The target was the acyl carrier protein of Mycobacteriaceae.

Target sequence: MQTKGEAGSRRPAGYSHMTATDSSASPAVSDGLVSILRDDLELPCQSLSASTRLVDDLGMDSVSFAVGLVTIEEKFGVQLSEEDLITCSTVGDLQSVIDQRSAA

Starting nanobody, numbered sequentially like the target: QVQLQESGGGLVQPGGSLRLSCIASGRTDSIDIMGWFRQVPGKERTFVSGISWGDEEGYYVNSVKGRFTISRDRAKNTVYLQMNSLKPEDTAVYYCAAIELPGFRVYWGQGTQVTVSS

Co-folded model of the target and the binder:
Amino acid sequence: MQTKGEAGSRRPAGYSHMTATDSSASPAVSDGLVSILRDDLELPCQSLSASTRLVDDLGMDSVSFAVGLVTIEEKFGVQLSEEDLITCSTVGDLQSVIDQRSAA
Amino acid sequence: QVQLQESGGGLVQPGGSLRLSCIASGRTDSIDIMGWFRQVPGKERTFVSGISWGDEEGYYVNSVKGRFTISRDRAKNTVYLQMNSLKPEDTAVYYCAAIELPGFRVYWGQGTQVTVSS
Repeated sequence: MQTKGEAGSRRPAGYSHMTATDSSASPAVSDGLVSILRDDLELPCQSLSASTRLVDDLGMDSVSFAVGLVTIEEKFGVQLSEEDLITCSTVGDLQSVIDQRSAA
Repeated sequence: QVQLQESGGGLVQPGGSLRLSCIASGRTDSIDIMGWFRQVPGKERTFVSGISWGDEEGYYVNSVKGRFTISRDRAKNTVYLQMNSLKPEDTAVYYCAAIELPGFRVYWGQGTQVTVSS
């Protein structure tokens, strides 16, 4: 009787069960990454989400960005590359890189 | 390749001061950032303070703001951490790090012990 058509923030039948859809559009920001940004780097973040921008919203500069990457490698046990850095503009981008390197 | 040599650790009483030094040698022209991390046994190494090699902007965690000052001497390829008003919770092995960007390479020193105990 377990049906699978229902997403996490449920959706009722309906027409088009529409909004129940694409829950995978943004990666969830892990508690570990939140802890690094908020607690280890002590960035001025009141509300972190995957769309939060590293420079424009968190005010990261070259020092905090570089140190943040070091701390991510230490905490998550991953190795990062220059190509990973080029693609990151939001917290969600950063979480995606962490996820990719953790699965490898 | 970059090599880092730390010095200045030791045993001090609460309220005391220490000055850590880290001398960089080798291909230092590609270093963009230097910083200090610390590690308590059984825990992960955590960030303390960092400074850009190209300008003088220092970055500090709140627990050390007002007590620690990071600085650099480009002529000596040296970064310093002046630690004042030391507390028992500052006890750790302190590591110097040098970071090359782009390319993201991290070099670590050997660590120097700081112990704050009465």

All structures were computed, and every change in binding reflects how a predicted interface was judged, with nothing measured.

The first mutant carried p.Gly103Asn in CDR3, where the glycine backbone formed a hydrogen bond with target Glu82. The swap was expected to reduce affinity, so the starting design remained the template. Asn103 made no stable contact, suggesting that the bond depended on glycine's small size or backbone freedom.

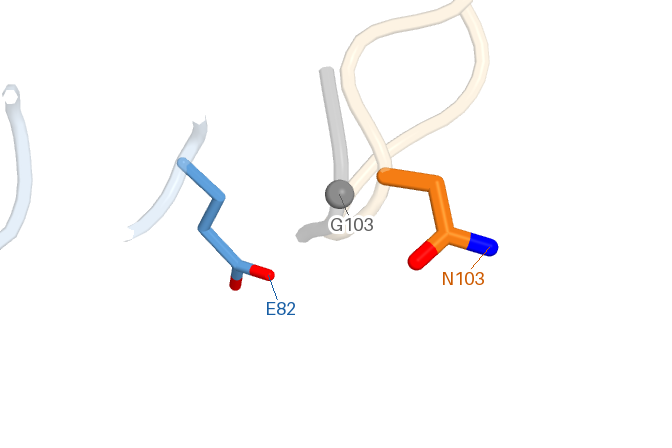
The p.Gly103Asn swap beside target Glu82, with the old side chain in gray, the new one in orange and target residues in blue. Dashes in these pictures mark polar contacts in a single prediction; the discussion ignores those that don't recur across predictions.

In CDR2, p.Ile51Phe replaced a residue that only grazed target Val63. Affinity was expected to stay much the same, and the template was kept. The ring made equally little contact.

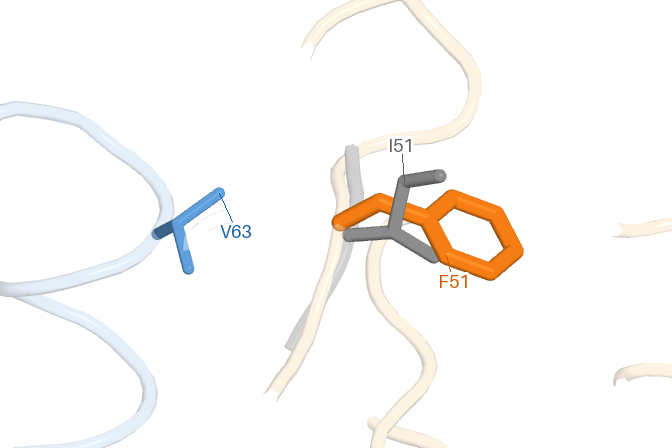
The p.Ile51Phe swap near target Val63.

The swap p.Pro102Ser altered a CDR3 residue at the fringe of target Glu82. This mutant was expected to have enhanced affinity and became the template. Serine remained marginal to Glu82, while binder Phe104 gained contact with target Ser81. Removing the proline may have let the loop settle more comfortably.

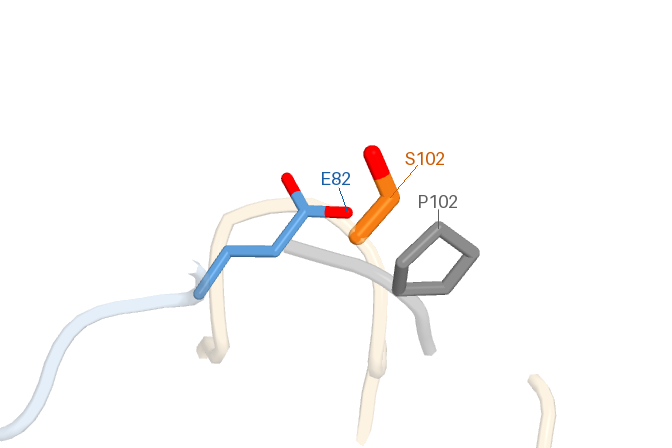
The p.Pro102Ser swap near target Glu82.

Next came p.Ile33Val in CDR1, where isoleucine lay against target Ser62 and Val63. It was expected to enhance affinity and was carried forward. Valine kept Val63 and exchanged Ser62 for Ala66, perhaps a better hydrophobic fit for the shorter side chain. Binder Phe104 lost its contact with Ser81, which therefore seemed dispensable.

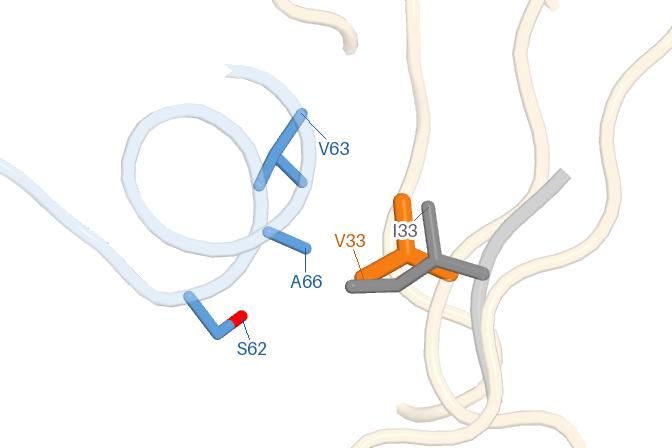
The p.Ile33Val swap with target Ser62, Val63 and Ala66.

Ile99 of CDR3, which rested on target Ala66 and Val70, was changed by p.Ile99Tyr. A large reduction in affinity was expected, and the swap was dropped. Tyrosine retained both contacts, but binder Gly103 lost its bond to Glu82, and Phe104 traded target Val70 and Glu73 for Ser81 and Glu82. The bulky ring probably displaced the rest of the loop.

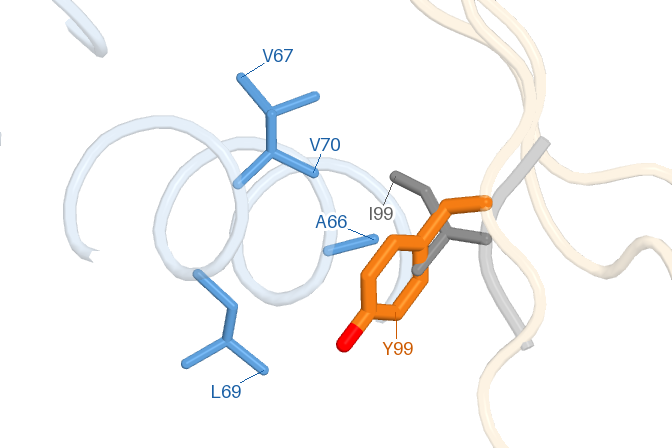
The p.Ile99Tyr swap with target Ala66, Val67, Leu69 and Val70.

At the same site over target Ala66 and Val70, p.Ile99Ser introduced a small polar residue. This too was expected to reduce affinity sharply and was discarded. The mutant could not be placed reliably on the target, so its contacts were unknown. Together, the two swaps suggested a need for a medium-sized hydrophobic side chain.

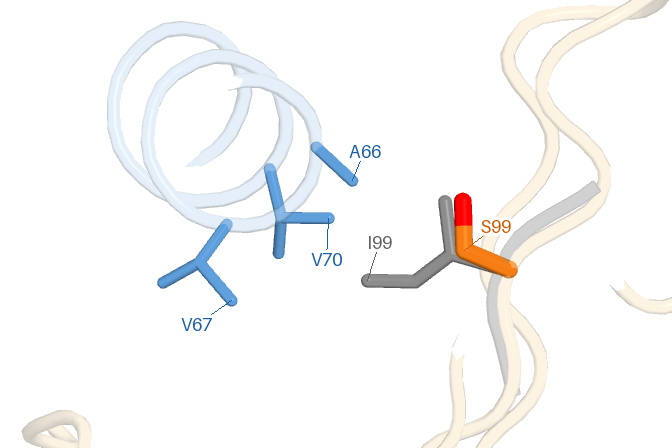
The p.Ile99Ser mutant laid onto the template's pose, with target Ala66, Val67 and Val70.

With p.Gly50Thr, a side chain was added to a CDR2 position that scarcely reached target Val63. Affinity was expected to fall steeply, leaving the template unchanged. Threonine met target Val67, and binder Arg45 and Leu101 gained contacts with Glu74 and Ser62, respectively. However, binder Glu44 lost a salt bridge to target Lys75, Tyr59 left Ser64, and Val61 left Glu42. Such scattered changes suggested that the added bulk shifted the whole binding face.

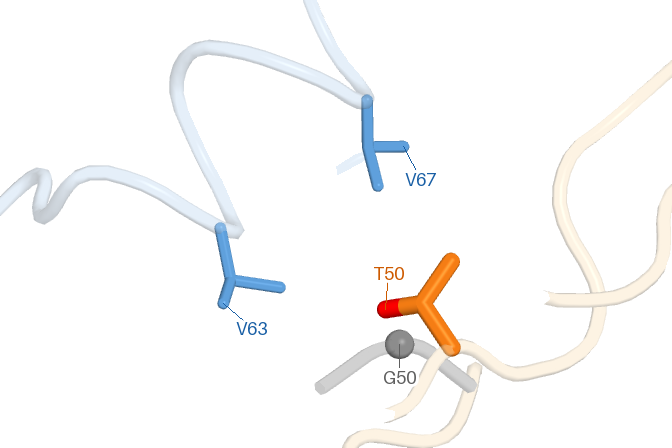
The p.Gly50Thr swap with target Val63 and Val67.

The swap p.Ile51Leu revisited the CDR2 residue that brushed target Val63. No appreciable change in affinity was expected, and isoleucine stayed. Leucine was just as peripheral, consistent with a site tolerant of different hydrophobic shapes.

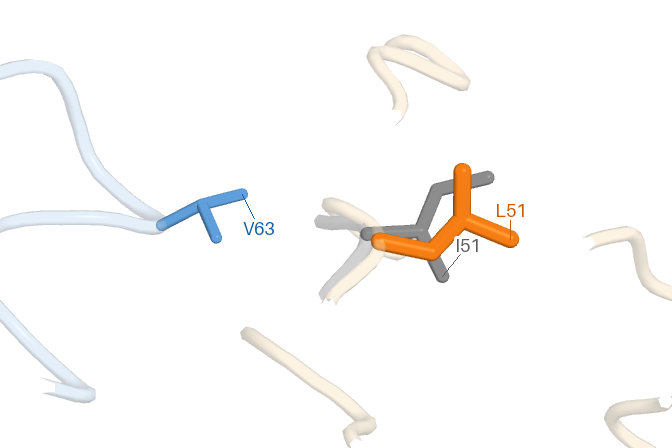
The p.Ile51Leu swap near target Val63.

In p.Tyr59Ser, the residue replaced was a CDR2 tyrosine that hydrogen-bonded to the backbone of target Leu41 and lay against Val63 and Ser64. The mutant was expected to have greatly reduced affinity and was set aside. Serine kept Val63 and bonded to target Asp61, but lost Leu41 and Ser64, while binder Phe104 lost Leu80. The new bond apparently could not replace the ring's reach and surface.

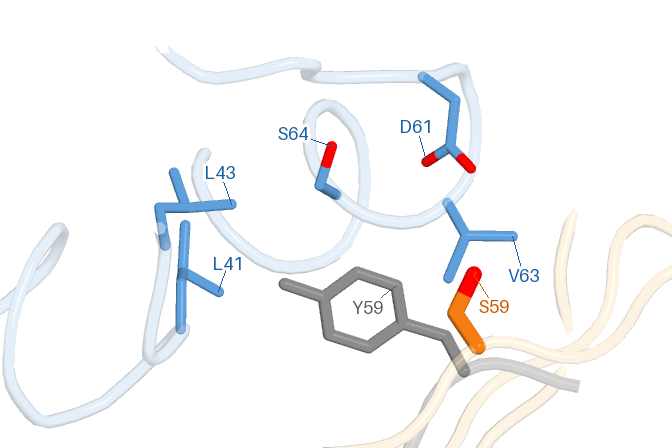
The p.Tyr59Ser swap with target Leu41, Leu43, Asp61, Val63 and Ser64.

The swap p.Ser102Lys put a positive charge where the CDR3 serine skirted target Glu82. It was expected to leave affinity essentially unchanged, so serine was retained. Lysine formed no salt bridge and hardly met the glutamate. That two such different residues fared alike supported the idea that the earlier gain came from losing proline.

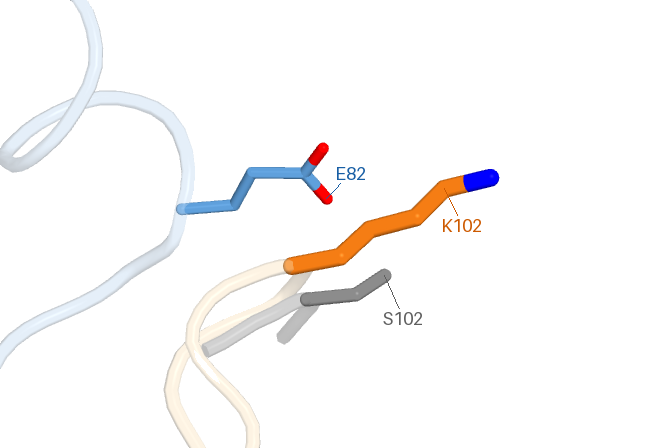
The p.Ser102Lys swap near target Glu82.

Met34 in CDR1, changed by p.Met34Val, had no lasting contact with the target. Enhanced affinity was expected, and this mutant became the template. Valine made no lasting contact either, so the contacts did not explain the gain, although an indirect effect on the loop was possible.

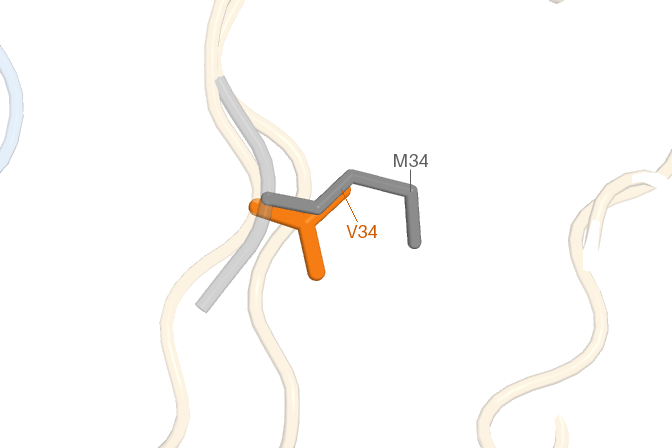
The p.Met34Val swap, with no target residue close enough to be drawn.

The swap p.Phe104His changed the CDR3 ring that nestled among target Leu69, Val70, Glu73, Leu80 and Leu85. It was expected to reduce affinity severely and was not adopted. Histidine hydrogen-bonded to Glu73 and the Leu80 backbone, kept Leu69 and reached Gln79, but lost Val70 and Leu85. Binder Phe37, Gly103 and Trp108 also lost their links to target Val70, Glu82 and Glu74, respectively. Polar bonds seemed a poor substitute for filling this largely hydrophobic pocket.

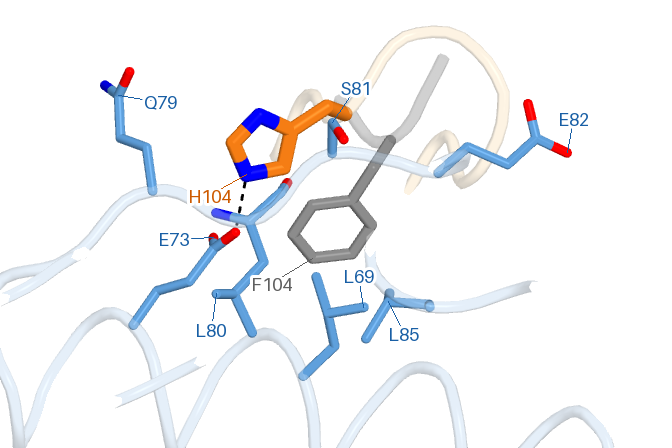
The p.Phe104His swap with target Leu69, Glu73, Gln79, Leu80, Ser81, Glu82 and Leu85.

In CDR1, p.Val33Ala shortened the side chain lying on target Val63 and Ala66. Affinity was expected to decline, and valine was kept. Alanine only skimmed Ala66 and was probably too small to cover the patch.

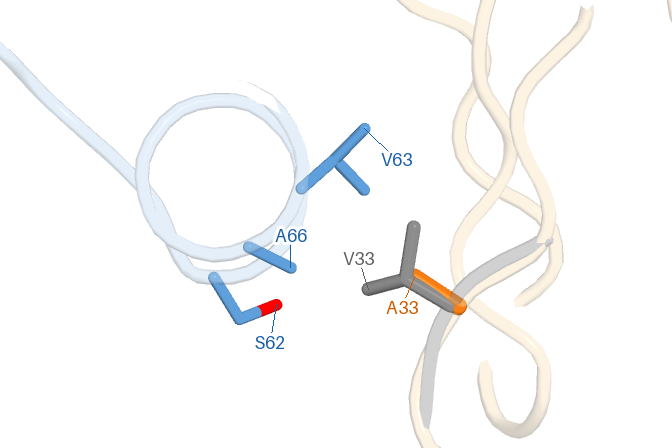
The p.Val33Ala swap with target Ser62, Val63 and Ala66.

Leu101 of CDR3, in contact with target Ala66, was the site of p.Leu101Val. The swap was expected to reduce affinity and was dropped. Valine touched target Phe65 as well as Ala66, and binder Ser102 gained a hydrogen bond to Glu82. However, binder Phe104 lost Leu85 and Trp108 lost Glu74, which may have outweighed those additions.

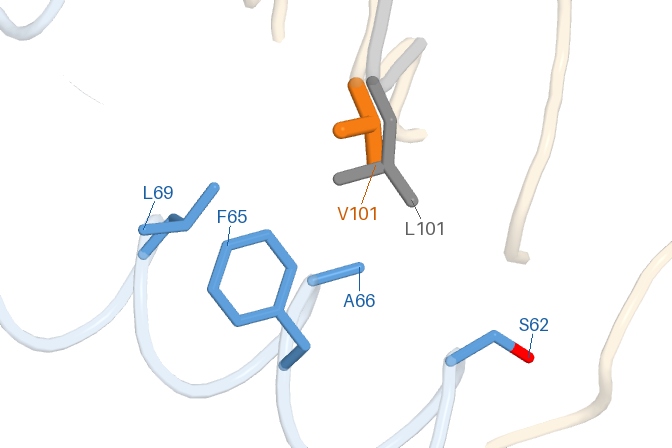
The p.Leu101Val swap with target Ser62, Phe65, Ala66 and Leu69.

The swap p.Phe104Leu placed an aliphatic residue where the CDR3 ring contacted target Leu69, Val70, Glu73, Leu80 and Leu85. Reduced affinity was expected, though the loss was milder than with histidine, and the template stood. Leucine held Leu69 and Leu80 and added Ser81 but missed the rest, while binder Trp108 lost Glu74. The pocket appeared to reward both hydrophobicity and size.

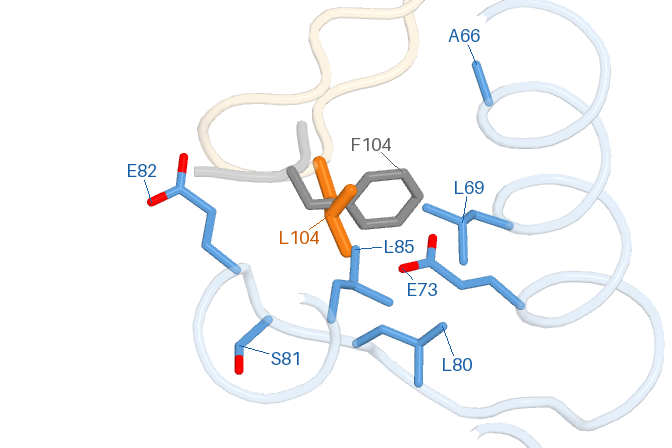
The p.Phe104Leu swap with target Ala66, Leu69, Glu73, Leu80, Ser81, Glu82 and Leu85.

With p.Leu101Tyr, the CDR3 residue resting on target Ala66 was enlarged. This mutant was expected to have reduced affinity and was not kept. Tyrosine lay against target Phe65 and Ala66 and bonded to the backbones of Ser62 and Ala66, while binder Phe104 gained Ser81. These added contacts left the decline unexplained.

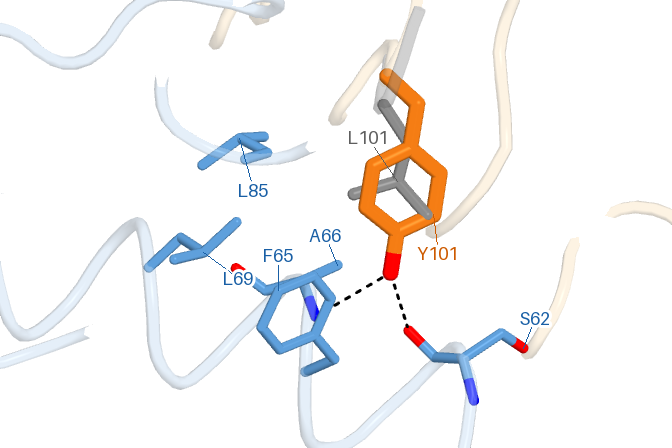
The p.Leu101Tyr swap with target Ser62, Phe65, Ala66, Leu69 and Leu85.

The swap p.Val33Leu lengthened the CDR1 side chain that covered target Val63 and Ala66. It was expected to reduce affinity greatly, so valine remained. Leucine held only Val63, binder Phe37 lost Val67, and Tyr59 lost both Ser64 and its bond to Leu41. Since isoleucine and alanine had also trailed valine, the site seemed to suit a compact, beta-branched residue.

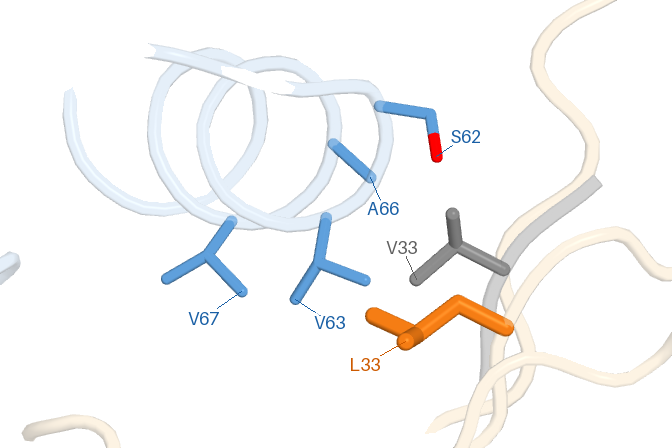
The p.Val33Leu swap with target Ser62, Val63, Ala66 and Val67.

The best design overall carried p.Ile33Val/p.Met34Val/p.Pro102Ser. Its interface was predicted with confidence, and it was expected to have much greater affinity than the starting nanobody.

Final sequence: QVQLQESGGGLVQPGGSLRLSCIASGRTDSIDVVGWFRQVPGKERTFVSGISWGDEEGYYVNSVKGRFTISRDRAKNTVYLQMNSLKPEDTAVYYCAAIELSGFRVYWGQGTQVTVSS

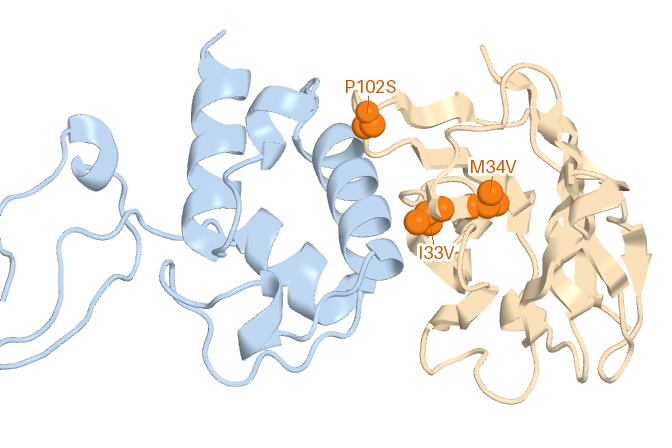
The final complex, with the target in pale blue, the binder in pale orange and the side chains that differ from the start as orange spheres.

The predictions favored closely fitted hydrophobic side chains along the target helix bearing Val63, Ala66, Val67 and Val70. On the binder, this meant a compact valine at 33, a medium-sized aliphatic residue at 99 and leucine at 101. A large nonpolar ring at 104 suited the pocket lined by target Leu69, Leu80 and Leu85, and tyrosine at 59 reached the Leu41 backbone. Binder Phe37, Phe47, Val106 and Trp108 added hydrophobic cover, while Glu44, Arg45 and Asn62 made polar links to target Lys75, Glu74 and Glu42, respectively, although none of these binder residues was varied.

The predictions also favored glycine at binder positions 50 and 103, valine over methionine at 34, and serine or lysine over proline at 102, while position 51 tolerated the hydrophobic residues tried. They weighed against adding bulk at 33, 50 or 99, shrinking the side chains of the final design that carried the interface, and trading hydrophobic fit for extra hydrogen bonds.